A phenylalanine sits amid largely charged neighbors on a helix of ribosome hibernation promoting factor from Candidatus Accumulibacter, the target of this nanobody. All structures and binding outcomes here are computed, not measured.

Target: MQIFIQTQGFDLSPGLREHVERRIHFALDRASESVRKVSVRLSDVNGPRGGEDKRCRIQLGLPGAADVLIDATELDLYVAIDRAADRAGRTLARQLARQREYRHERPHGADTHAATLGDAAA

Starting nanobody: EVQLVESGGGLVQPGGSLTLSCAASGFTFSSYIMAWYRQAPGKKRELVAGIFRGGRTEYMDSVKGRFTISRDNAKNSVYLQMNSLRAEDTAVYYCARLGPEARSFDDADHWGQGTLVTVSS

Numbering is sequential along each chain, not by an antibody scheme. That phenylalanine, target F26, lies against binder I33, F52, L98 and F105. Nearby, binder R56, E58 and K64 form salt bridges with target E21, R22 and E18, respectively. Every mutation is in the binder, and the starting design is the first running best.

## Mutant 1

Problem: What follows from L to V at position 98 with S to G at position 104, both in CDR3?

Solution: The pair is predicted to impair binding. L98 rests against target F26 and S104 grazes it, but the mutant cannot be placed reliably. Valine's shorter reach or glycine's flexibility could be responsible.

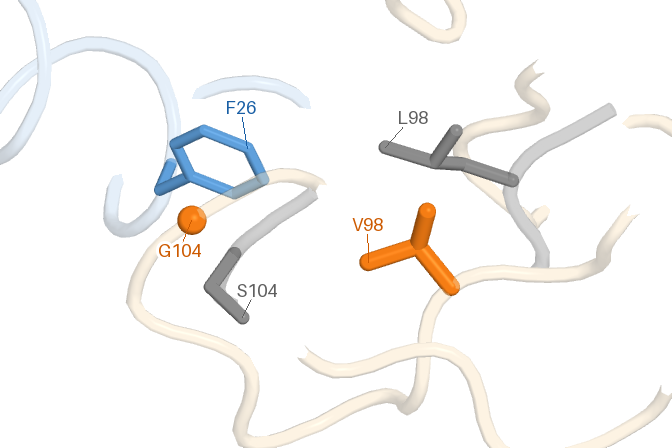
L to V at position 98 and S to G at position 104 beside target F26, with old side chains gray, new ones orange and target residues blue. Dashes in these pictures mark polar contacts in a single prediction; the text follows the consensus of the predictions, so the two can differ.

## Mutant 2

Problem: How does CDR3 fare with P to E at position 100 and R to Y at position 103?

Solution: The calculation disfavors them. P100 and R103 make backbone hydrogen bonds to target R30 and R23, respectively, while the mutant's placement is uncertain. Losing proline may loosen the loop, though neither mutation is isolated.

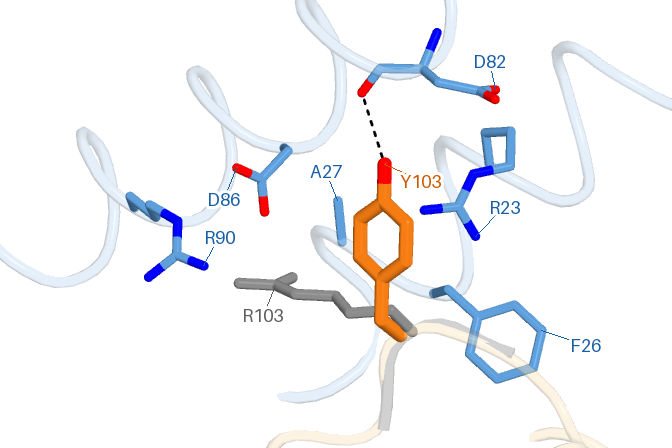
R to Y at position 103, near target R23, F26 and D86.

## Mutant 3

Problem: What about S to D at position 104 with F to L at position 105?

Solution: They are expected to reduce affinity greatly. Both original residues touch target F26, S104 only lightly, and no dependable binding arrangement emerges afterward. Either the added charge or the missing ring might explain it.

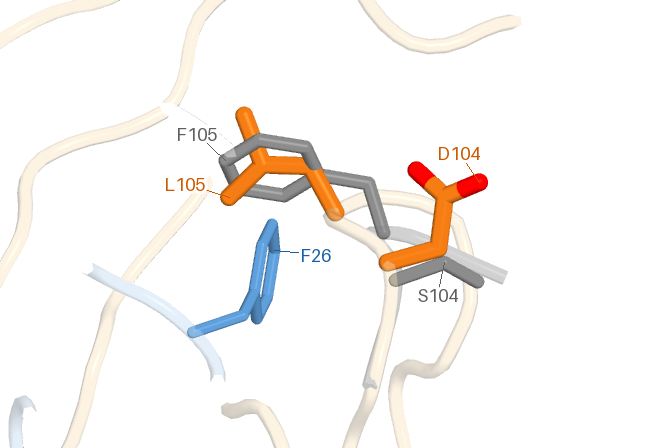
S to D at position 104 and F to L at position 105, overlaid on the earlier pose beside target F26.

## Mutant 4

Problem: What does F to M at position 52, in CDR2, do alongside L to S at position 98?

Solution: This mutant is predicted to be very harmful. F52 lies against target H25, F26 and D29, and L98 also meets F26. The new contacts are unresolved, but flexible methionine and small, polar serine probably enclose that ring poorly.

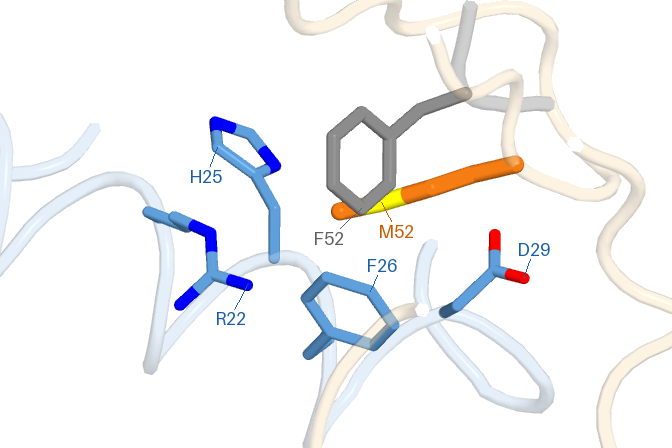
F to M at position 52, near target H25, F26 and D29.

## Mutant 5

Problem: What is the effect of F to V at position 105?

Solution: It is strongly disfavored by the calculation. F105 presses against target F26, whereas the valine mutant finds no convincing fit, suggesting that contact between the rings anchors the binder.

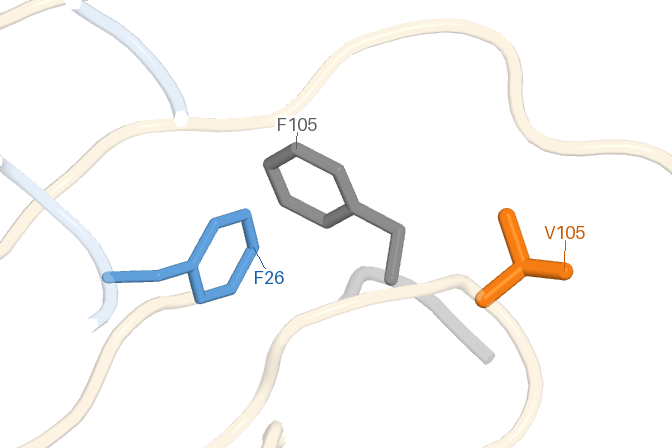
F to V at position 105, overlaid on the earlier pose beside target F26.

## Mutant 6

Problem: How does E to N at position 101, in CDR3, compare?

Solution: It is predicted to be harmless, without a gain. Either residue only brushes target R30, so the charge seems dispensable here. The starting design remains the running best.

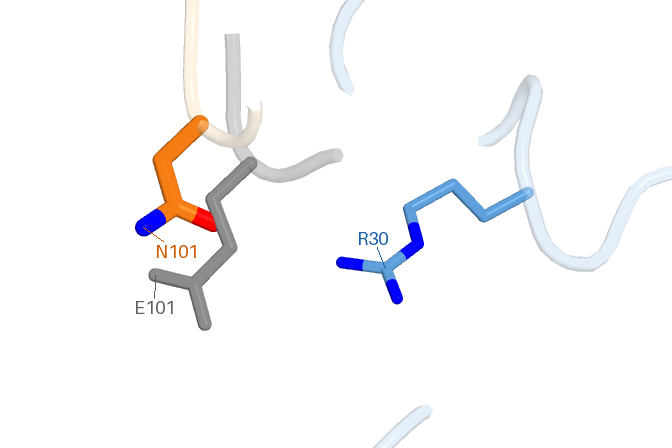
E to N at position 101, near target R30.

## Mutant 7

Problem: What comes of R to W at position 56, in CDR2, with R to K at position 103?

Solution: The pair is expected to enhance affinity greatly and becomes the running best. R56 pairs with target E21 and touches H25. W56 gives up the salt bridge but lies across E21, R22 and H25, plausibly because a broad ring can cover the hydrocarbon stems of charged side chains.

K103 keeps the backbone hydrogen bond to target R23, while binder D61 comes near the like-charged target E18. The contacts point toward tryptophan as the cause, but it is not tested alone.

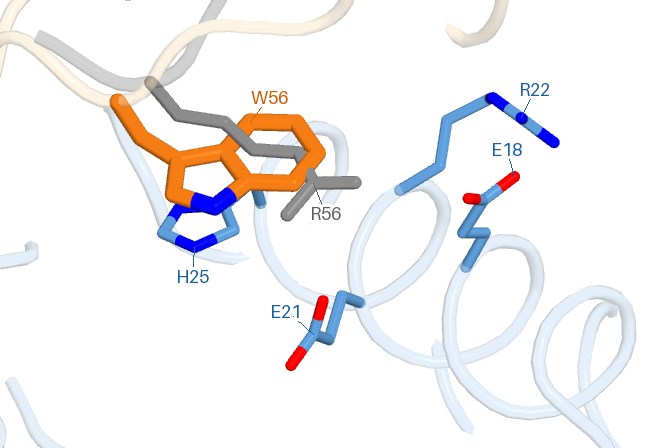
R to W at position 56, near target E21, R22 and H25.

## Mutant 8

Problem: With W56 and K103 carried forward, what do R to W at position 53 and K to E at position 103 do?

Solution: They are predicted to impair binding severely. In CDR2, W53 still touches target D29 and R30 and removes a like-charge pairing with R30, but loses arginine's salt bridge and backbone hydrogen bond to D29. E103 keeps its backbone bond to target R23 yet brings negative charge near target D86. Either mutation could be costly.

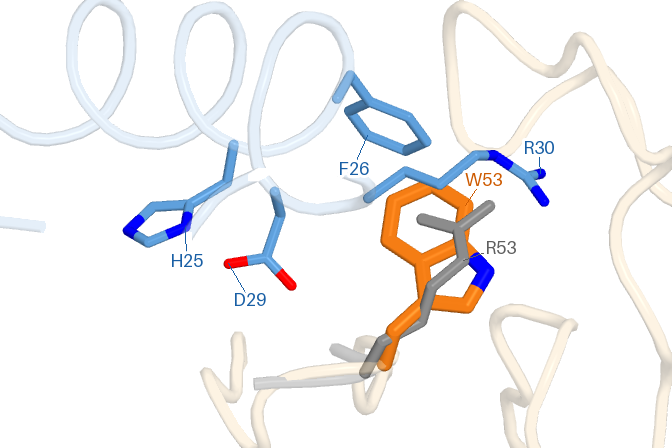
R to W at position 53, near target D29 and R30.

## Mutant 9

Problem: What happens with K to N at position 103?

Solution: Predicted affinity is about unchanged, and K103 stays. The hydrogen bond to target R23 persists, presumably because it uses the backbone and does not need lysine's charge.

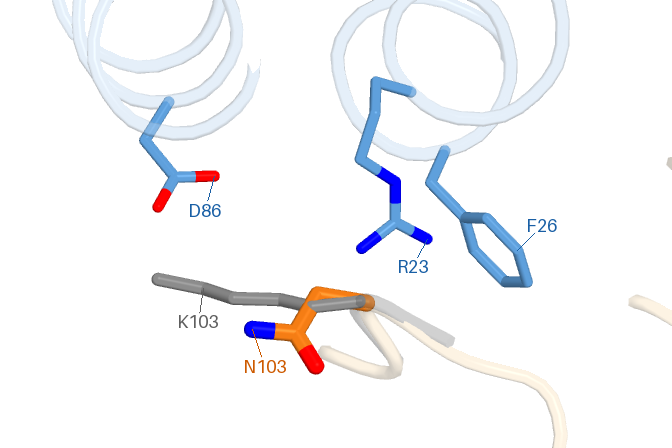
K to N at position 103, near target R23, F26 and D86.

## Mutant 10

Problem: How do R to Y at position 53 and K to W at position 103 fare?

Solution: The calculation strongly disfavors this mutant. The backbone bonds survive, Y53 adds a hydrogen bond to target R30, and W103 reaches target A27, A85 and D86. However, the running best's salt bridges from binder R53 to target D29 and binder E101 to target R30 disappear, which may outweigh the additions.

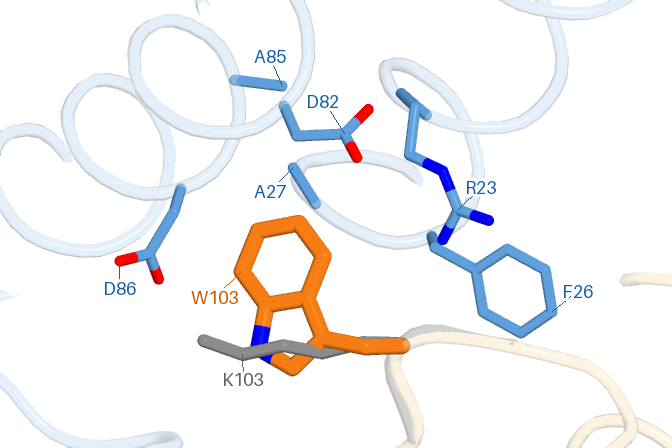
K to W at position 103 near target A27, A85 and D86, with the old binder overlaid on the new pose.

## Mutant 11

Problem: What does E to F at position 58, in CDR2, do?

Solution: It is predicted to improve binding and joins the running best. E58 touches target R22 and forms a salt bridge with it, whereas F58 rests against both R22 and target E18. Broader packing, perhaps with less negative charge near E18, appears to repay the lost bridge.

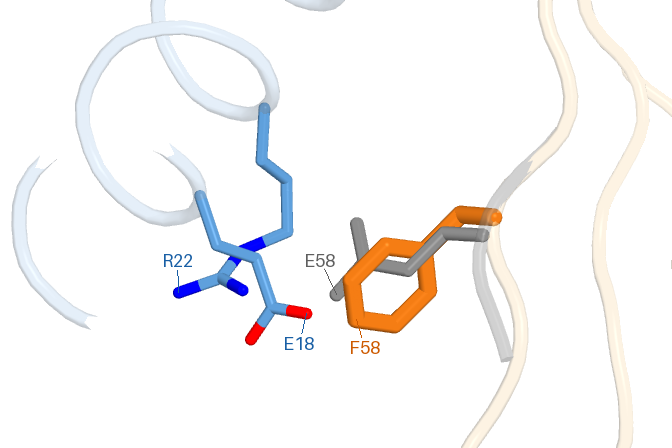
E to F at position 58, near target E18 and R22.

## Mutant 12

Problem: What follows from F to N at position 52 with L to Y at position 98?

Solution: A large reduction in affinity is expected. Both original residues meet target F26, and the mutant's position cannot be established. Asparagine may be too polar or tyrosine too bulky.

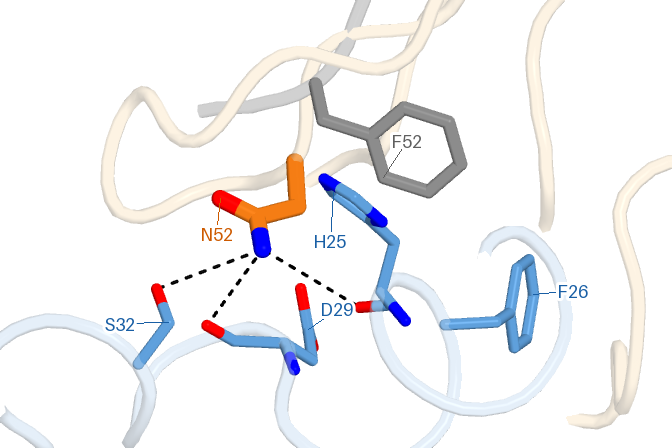
F to N at position 52, near target H25, F26 and D29.

## Mutant 13

Problem: How does F to L at position 105 fare alone?

Solution: It is predicted to be very harmful. Leucine still touches target F26, so the contacts alone do not explain this. Together with the valine result, it suggests that phenylalanine's size or flat face matters.

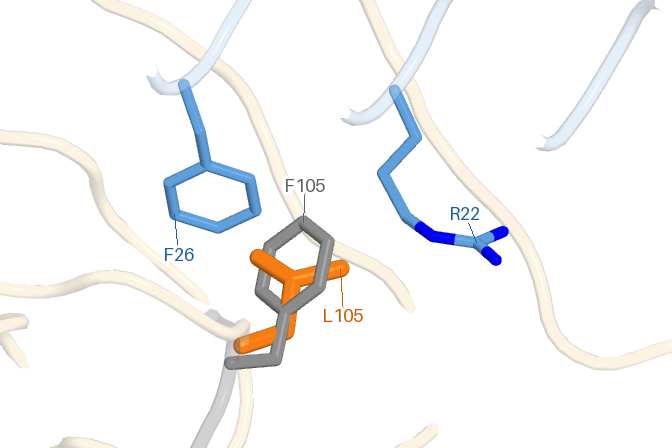
F to L at position 105, near target R22 and F26.

## Mutant 14

Problem: What does F to N at position 52 do by itself?

Solution: It is predicted to impair binding sharply. F52's fit against target H25, F26 and D29 gives way to an uncertain arrangement, even with binder L98 intact. A small amide probably cannot replace the ring's surface.

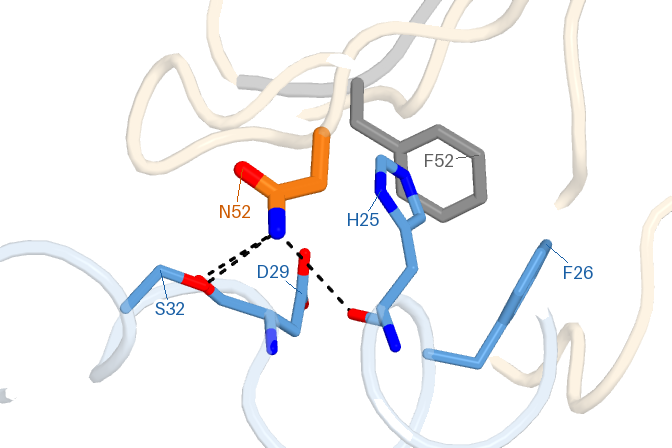
F to N at position 52, near target H25, F26, D29 and S32.

## Mutant 15

Problem: What results from F to I at position 58 with S to I at position 104?

Solution: The pair is disfavored by the calculation, so the running best stands. I58 keeps contact with target E18 and R22, and I104 skims target R23 as well as F26. These similar contacts leave the cause unclear.

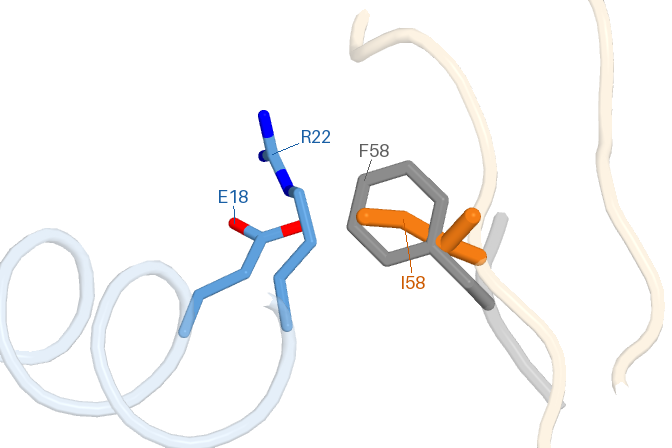
F to I at position 58, near target E18 and R22.

## What this target wants

The best design overall is mutant 11, carrying R to W at position 56, E to F at position 58 and R to K at position 103. It is expected to bind far better than the start, and its modelled interface is moderately confident.

Final nanobody: EVQLVESGGGLVQPGGSLTLSCAASGFTFSSYIMAWYRQAPGKKRELVAGIFRGGWTFYMDSVKGRFTISRDNAKNSVYLQMNSLRAEDTAVYYCARLGPEAKSFDDADHWGQGTLVTVSS

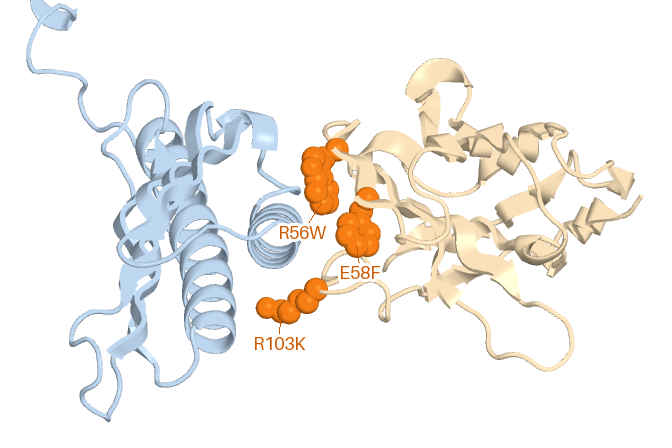
The final complex, with the target pale blue, the binder pale orange and side chains that differ from the start as orange spheres.

The predictions favor a hydrophobic enclosure for target F26, with phenylalanines at binder positions 52 and 105, accompanied by I33 and L98. The evidence is firmest for the phenylalanines, since I33 is never mutated and L98 changes only in pairs. Along target E18, E21, R22 and H25, they favor aromatic side chains at binder positions 56 and 58, even at the expense of salt bridges.

They also favor keeping binder R53 beside target D29, although that evidence comes from paired mutations. Binder K103 forms a salt bridge with target D86 in the final model, yet asparagine serves about equally in an earlier design. The calculations argue most clearly against smaller, nonaromatic residues at binder positions 52 and 105, and more tentatively against aromatic residues at 53 and acidic or aromatic ones at 103.